# Side-chain replacements in a minibinder against a rubrerythrin family protein

How does a small protein hold on to a helical surface where a few greasy side chains lie among histidines, arginines and carboxylates? It has to cover the nonpolar patches while compensating any polar group that it takes away from water. That is the problem posed by this site on a rubrerythrin family protein from Eubacteriales.

Target sequence: MSLKYKLNCNVNLDLPYPPIKTDSRNLEDAYAMLSNVGSSNSEMCAVSLYFYNSVILKPEYADFAECFHKISIVEMHHLDIYSSLACQMGLDPRLWSVDDKKVRYWTPAYNQYPQGIRDLIENSLNSELAAIHKYTRQAETIEDPDIVKILKRIILDEQHHVEIFHEMLDHLD

Starting minibinder, 83 residues: MRLSREEKKERQRRLILRLLERHGVPAEKYEEELEAVLSSEGAEARRKAVKLAIKLASVVPFPLLQAVMRFFREMNEILRMPR

This is the structural model for those sequences.
């Protein structure tokens, strides 16, 4: 038996999302939501990376691959949420972002593709920490309480993902 | 000369606390949790370290985020070293 303990792959928290609705007309809020869609630190990065990891890990690390697959689906839900908020505030949620008044399309080149299993999992964990940091700063600066509730709820998912990735690293020891 | 496992832990403790203070994060607030990580071993210490990393990622200014990620990586490496 090579496994120290069973990997916990229950990715869905037993907590509903708040209503995905905002009355905000603040353009800075709208660009913040769009940056969560398609910037270099974004839900599209997470969806695409975890989908990729699930595919390449399946032959040798099937239990990890299953977890990455399930997590990618959660990130697709987050992508839907942020895209919906951007739309409600008047922005087209195609996969792009605005940085210093420049439009940049999302690219898979934003992701890193480390070759070792430990580096792959650590890269995913660090991406989650970066998302937690970003969403926390947004929750502290955005005034709209509906957006803030949504951000805080998503942060709970990202914290759960960090714990799952840490468990994967422990499993490899 | 190579540092011992405990010397590496103490170096990481000093580095993260100093960085927090230098950038206006009240280091005292996290000192007790950091000591709990350093005084624990094995899987327990690693779990405490990741919880601390999550907490710090939530509170540090952006320039420190890379330092938080590096601290977590270094602690995990140290905690995997033989005693």
């Amino acid at each position: 038996m090579s496994l120290k303990y069973k990997l916990n792959c229950n990715v869905n928290l037993d907590l509903p999302y708040p209503p995905i609705k905002t009355d905000s007309r603040n353009l800075e809020d709208a660009y913040a939501m769009l940056s969560n869609v398609g910037s270099s630190n974004s839900e599209m990065c997470a969806v695409s990376l975890y989908f990729y990891n699930s595919v390449i890990l399946k032959p040798e690390y099937a239990d990890f691959a299953e977890c990455f697959h399930k997590i990618s689906i959660v990130e697709m839900h987050h992508l839907d949420i942020y895209s919906s908020l951007a739309c409600q505030m008047g922005l087209d949620p195609r996969l792009w972002s605005v940085d210093d008044k420049k439009v940049r399309y999302w690219t898979p080149a934003y992701n890193q593709y480390p070759q070792g299993i430990r580096d792959l999992i650590e890269n995913s964990l660090n991406s989650e920490l970066a998302a937690i940091h970003k969403y926390t700063r947004q929750a502290e600066t955005i005034e709209d309480p509906d957006i803030v509730k949504i951000l805080k709820r998503i942060i709970l998912d990202e914290q759960h993902h960090v714990e799952i990735f840490h468990e994967m690293l422990d499993h490899l020891d | 000369m190579r540092l011992s496992r405990e010397e590496k832990k103490e170096r990481q403790r000093r580095l993260i606390l100093r960085l927090l203070e230098r950038h206006g994060v009240p280091a005292e607030k996290y000192e007790e949790e950091l000591e709990a990580v350093l005084s624990s071993e094995g899987a327990e210490a690693r779990r405490k370290a990741v919880k601390l990393a999550i907490k710090l990622a939530s509170v540090v200014p952006f320039p420190l985020l890379q330092a938080v990620m590096r601290f977590f990586r270094e602690m995990n490496e140290i905690l995997r070293m033989p005693r």

Every structure and binding verdict here comes from computation, not experiment. Each candidate is built on and compared with the template, meaning the best design so far. All replacements are in the binder.

## V50→Y

V50, in helix 3, rests against target H166. Which direction does predicted binding move with V50→Y?

Downward. No reliable binding pose emerges, perhaps because tyrosine needs more room than valine occupies.

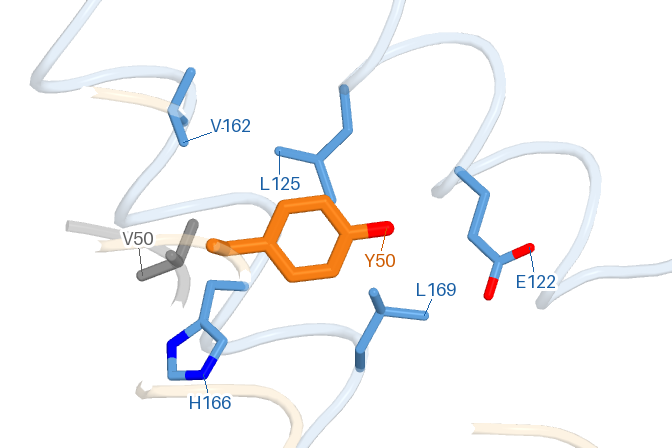
V50→Y near target L125, V162 and H166, with the old side chain gray, the new one orange and target residues blue. The close-ups each come from a single predicted structure, whose polar contacts are dashed; the description keeps to bonds found in a majority of the models.

## R46→D

R46, also in helix 3, touches target H166 and forms salt bridges with D170 and D173. Is the R46→D candidate predicted to bind less well than the template?

Yes, much weaker binding is predicted. Its placement is uncertain, but the reversed charge probably turns attraction to the target aspartates into repulsion.

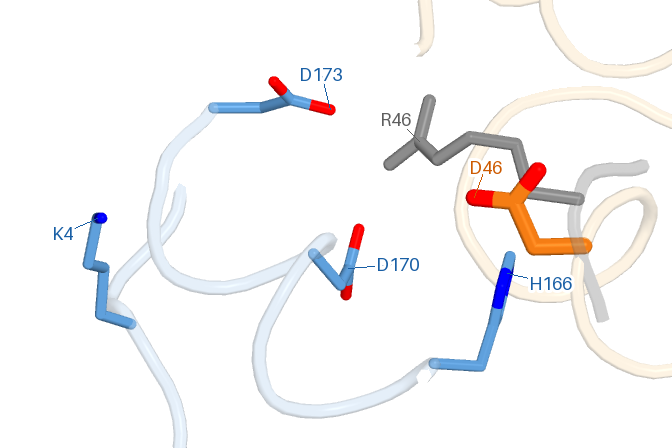
R46→D beside target H166, D170 and D173.

## A53→V

A53 in helix 3 only grazes target L129. Does A53→V disrupt the binder's predicted association with the target?

Yes, the modelled association suffers, and no dependable complex results. A branched side chain may not fit here, and valine also suits helices less well than alanine.

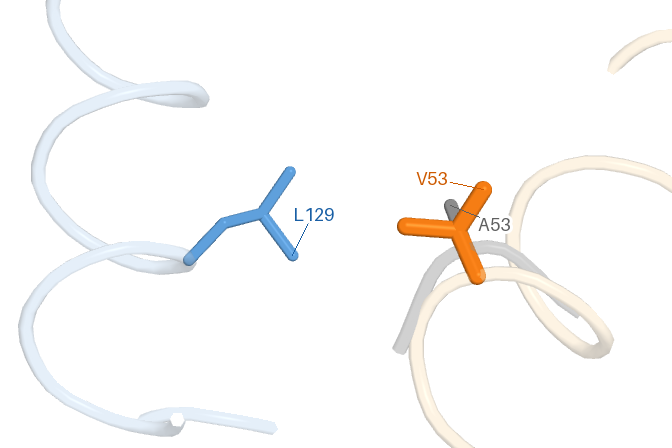
A53→V next to target L129.

## S58→D

S58, late in helix 3, hydrogen-bonds through its backbone to target R137. How is predicted binding affected by S58→D?

Very negatively, leaving no clear interface. Although aspartate might seem a good partner for arginine, nearby target E140 could repel it.

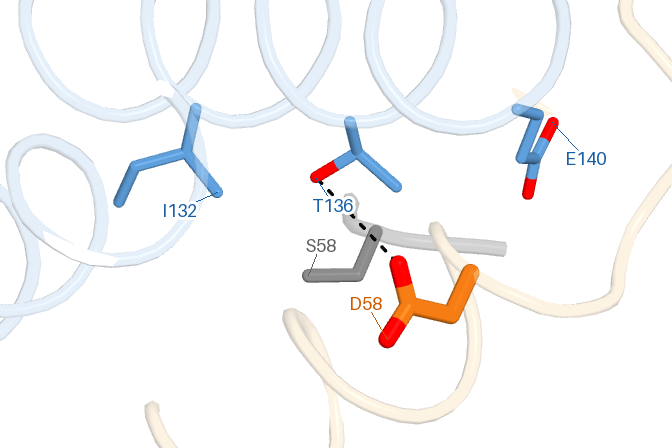
S58→D with target I132, T136 and E140.

## L15→E

L15 sits in helix 1 and has no lasting contact with the target. Would L15→E strengthen the binder's modelled grip?

Yes, stronger binding is predicted, and this candidate becomes the template. E15 makes no steady contact either, so the interface does not explain the gain.

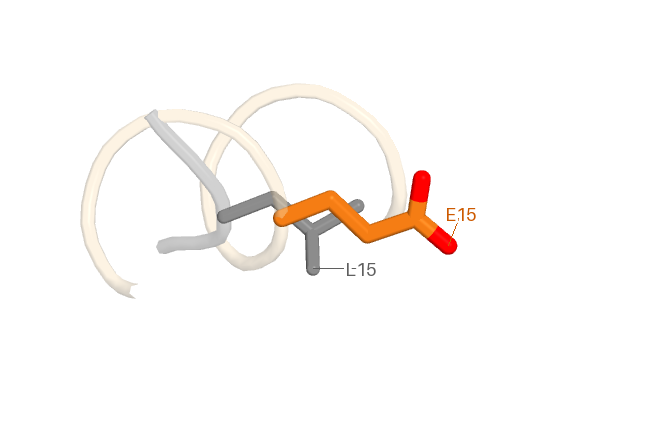
L15→E, with no target residue close enough to draw.

## N76→L

N76, in helix 4, has no consistent partner on the target. Which way does computed binding move with N76→L?

Upward, and L76 is carried forward. Leucine settles against target H166, suggesting that a larger, less polar side chain covers surface that asparagine leaves unused.

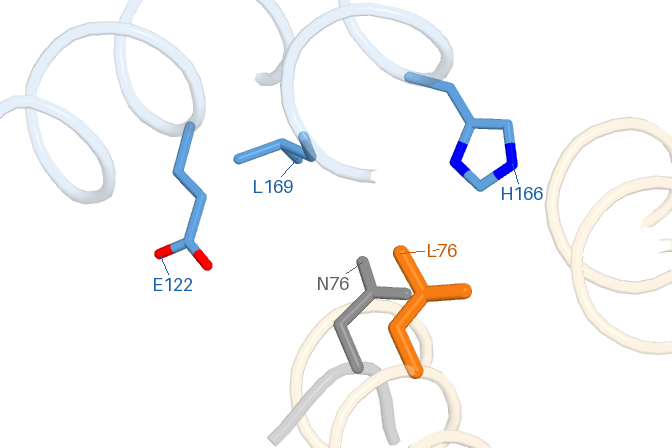
N76→L near target E122, H166 and L169.

## V50→L + A57→Y

In helix 3, V50 meets target H166 and A57 lies against target L129. Is the V50→L + A57→Y candidate expected to bind less well than the template?

Yes, far weaker binding is expected, with no trustworthy pose. Both replacements add bulk and may crowd the interface, but their effects cannot be separated.

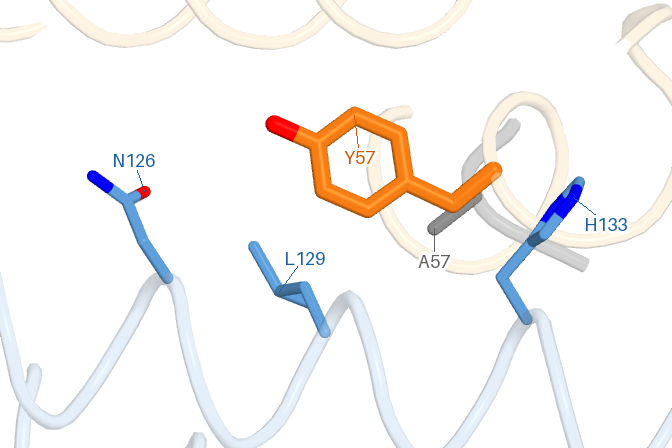
A57→Y with target N126, L129 and H133.

## R80→A

R80 in helix 4 forms salt bridges with target D170 and D173, while lying near the like-charged target R118. Does R80→A disrupt the modelled association?

Yes, severely, according to the prediction. The new contacts are unresolved, but losing the salt bridges probably costs more than relieving the repulsion saves.

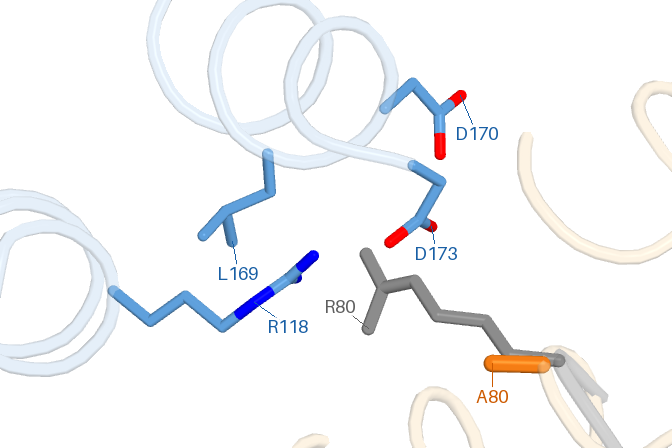
R80→A laid onto the earlier design's pose, with target R118, D170 and D173.

## P61→Q

P61, in the loop between helices 3 and 4, brushes target H133. How does modelled binding respond to P61→Q?

It falls sharply, and the binder cannot be placed reliably. So light a contact hardly explains the loss; proline's rigidity may hold the loop in shape.

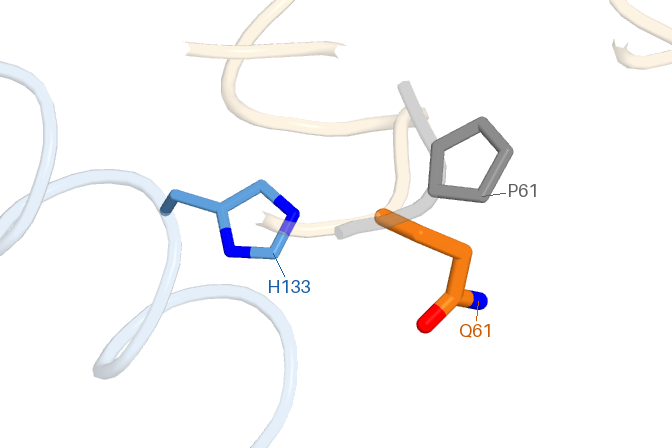
P61→Q laid onto the earlier design's pose, beside target H133.

## A57→H

A57 presents its small methyl group to target L129. Would A57→H be expected to tighten the binder's hold?

No, the predicted hold is far weaker, with no convincing complex. A ring here probably keeps helix 3 from approaching the target closely.

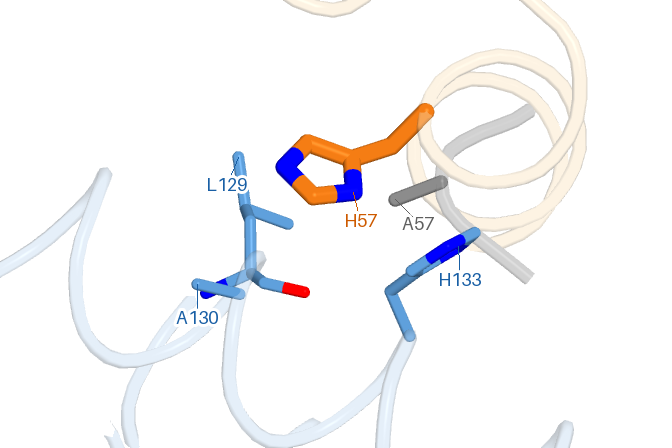
A57→H among target L129, A130 and H133.

## R80→E

R80 pairs with target D170 and D173, close to target R118. In which direction does R80→E send predicted binding?

Steeply downward, and the pose is uncertain. Glutamate could in principle pair with R118, but this result and the alanine one both suggest that the target aspartates matter more.

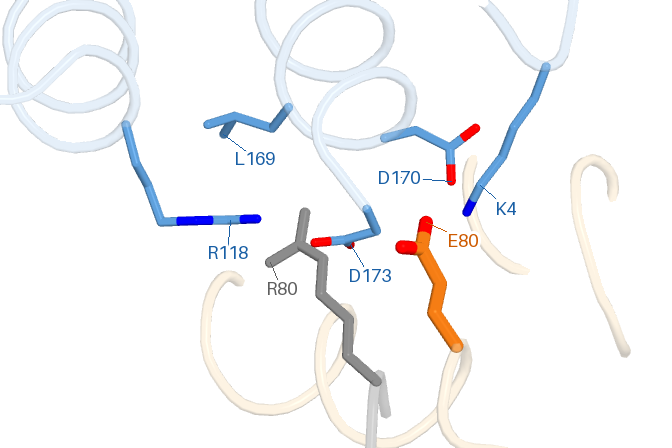
R80→E near target R118, D170 and D173.

## F72→Y

F72, in helix 4, leans on target L125. Is poorer binding expected from F72→Y?

No, much better binding is predicted, and Y72 joins the template. It keeps the L125 contact and now both touches and hydrogen-bonds to target H166. Elsewhere, binder S58 gains contact with target T136, while binder R46 no longer rests on H166. The added hydroxyl is the likely cause, giving the histidine a partner without sacrificing aromatic packing.

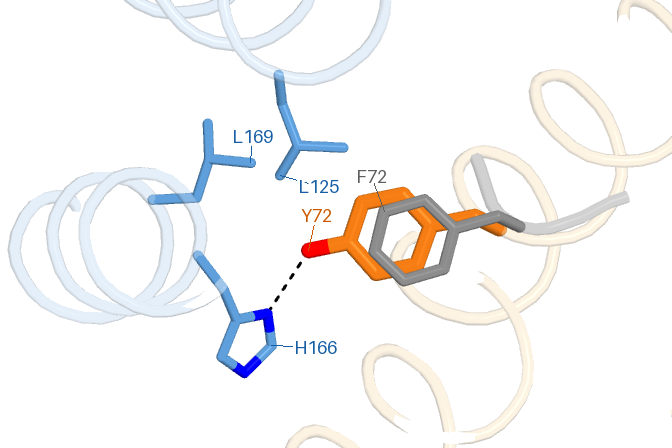
F72→Y with target L125, H166 and L169.

## P61→Q + L65→Y

Loop residue P61 skims target H133, and L65 in helix 4 nestles against target A130 and H133. Does P61→Q + L65→Y disturb the computed association?

Yes, predicted association is much poorer, with no well-defined interface. P61→Q alone does comparable harm in an earlier template, so the tyrosine's share is unknown.

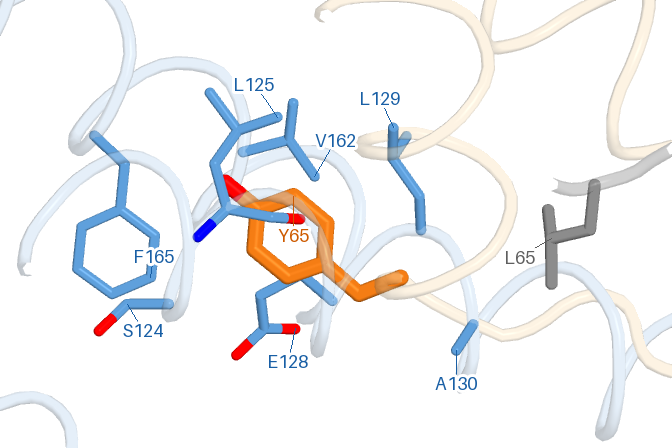
L65→Y laid onto the earlier design's pose, with target L125, L129, A130 and V162.

## F62→D + L76→R

F62, at the start of helix 4, contacts target H133, while L76 now only just reaches target H166 and L169. How is computed binding affected by F62→D + L76→R?

Positively, and both replacements enter the template. D62 hydrogen-bonds to target H133. R76 hydrogen-bonds to target H166, lies against L169 and forms salt bridges with D170 and D173, though it also nears the positive R118. Binder S58 loses its contact with target T136. The new polar pairings plausibly help, but this candidate cannot show which replacement matters.

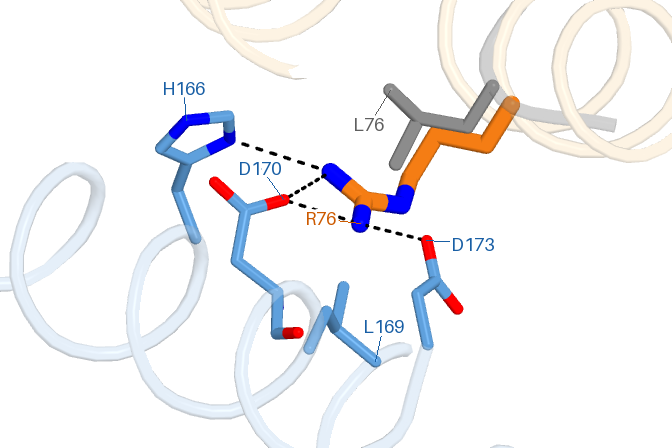
L76→R facing target H166, L169, D170 and D173.

## R76→M

R76 engages target H166, L169 and both aspartates. Would R76→M strengthen the modelled grip?

No, predicted binding stays roughly where it is, and the template keeps R76. Methionine simply rests on target H166. Arginine's salt bridges therefore seem to bring little net benefit here, perhaps being offset by target R118 and the cost of shedding water.

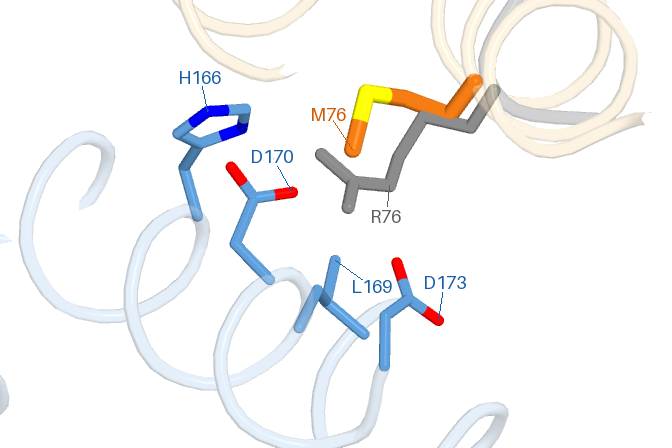
R76→M near target H166, L169, D170 and D173.

## A57→L + V60→W

A57 touches target L129 and makes a backbone hydrogen bond to H133, while the backbone of loop residue V60 bonds to target H133 and R137. Where does modelled binding go with A57→L + V60→W?

Far downward, with no credible pose. Either larger side chain could push these backbone groups away from their partners.

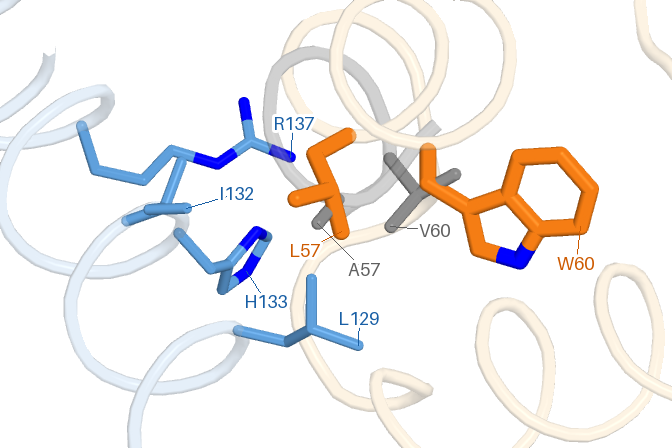
A57→L + V60→W with target L129, I132, H133 and R137.

## V60→H

V60 holds target H133 and R137 through its backbone. Would the V60→H candidate be predicted to bind less well than the template?

Yes, much weaker binding is expected. H60 keeps the bond to H133 but loses the one to R137. Binder A57 slips off target L129, binder R46 stops packing against target D170, and binder K51 trades its salt bridge with target E163 for simple contact. New contacts, from binder V68 to target H133 and binder Y72 to target L129, apparently fail to compensate. Changes this widespread suggest that the side chain at 60 influences how the whole binder sits.

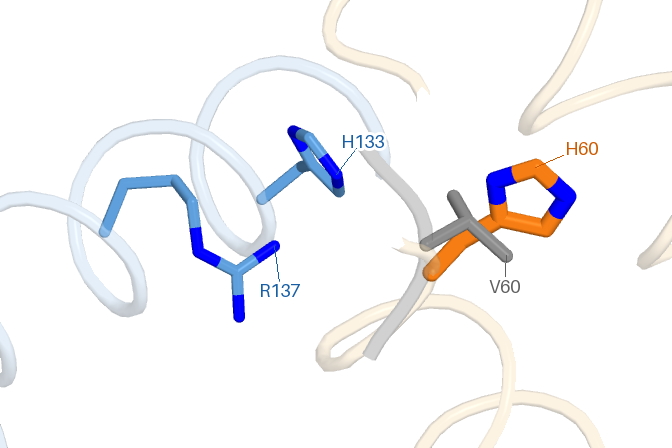
V60→H beside target H133 and R137.

## L15→E + F62→D + F72→Y + N76→R

The best design in the series carries these four replacements and is predicted, with a confidently modelled interface, to bind far better than the start.

Final sequence: MRLSREEKKERQRREILRLLERHGVPAEKYEEELEAVLSSEGAEARRKAVKLAIKLASVVPDPLLQAVMRFYREMREILRMPR

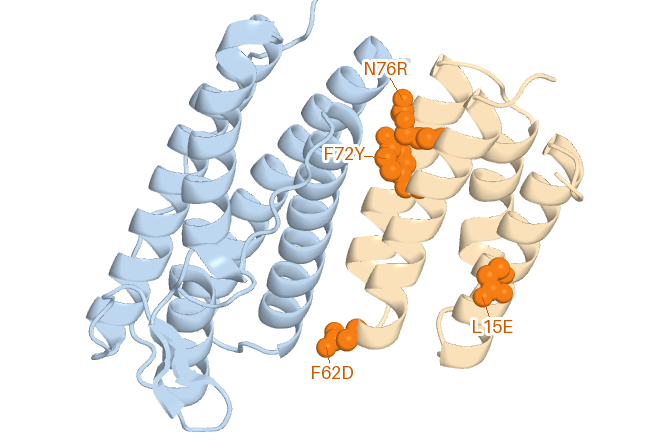
The whole final complex, with the target pale blue, the binder pale orange and side chains that differ from the start as orange spheres.

## What does this target want from a binder?

The predictions favor a closely fitted nonpolar center with polar partners around it. Binder V50, I54, A57, L65, M69 and Y72 cover a target surface that includes L125, L129, A130, V162 and H166. Tyrosine at 72, hydrogen-bonded to H166, gives the clearest single gain.

At the edges, they favor arginines at binder 46 and 80, facing the acidic patch of target D170 and D173. Binder K51 and R73 add salt bridges to target E163 and E122, respectively. Position 76 appears to need reach toward H166 more than charge, since methionine and arginine fare alike. Binder D62 offers target H133 a hydrogen bond, though it is never tested alone, and binder E15 helps for reasons the contacts do not reveal.

The predictions also favor keeping binder A53 and A57 small and preserving V60 and P61, in the loop whose backbone meets target H133 and R137. They argue against extra bulk at binder 50, 53, 57 or 60, and against acidic side chains at 46, 58 or 80.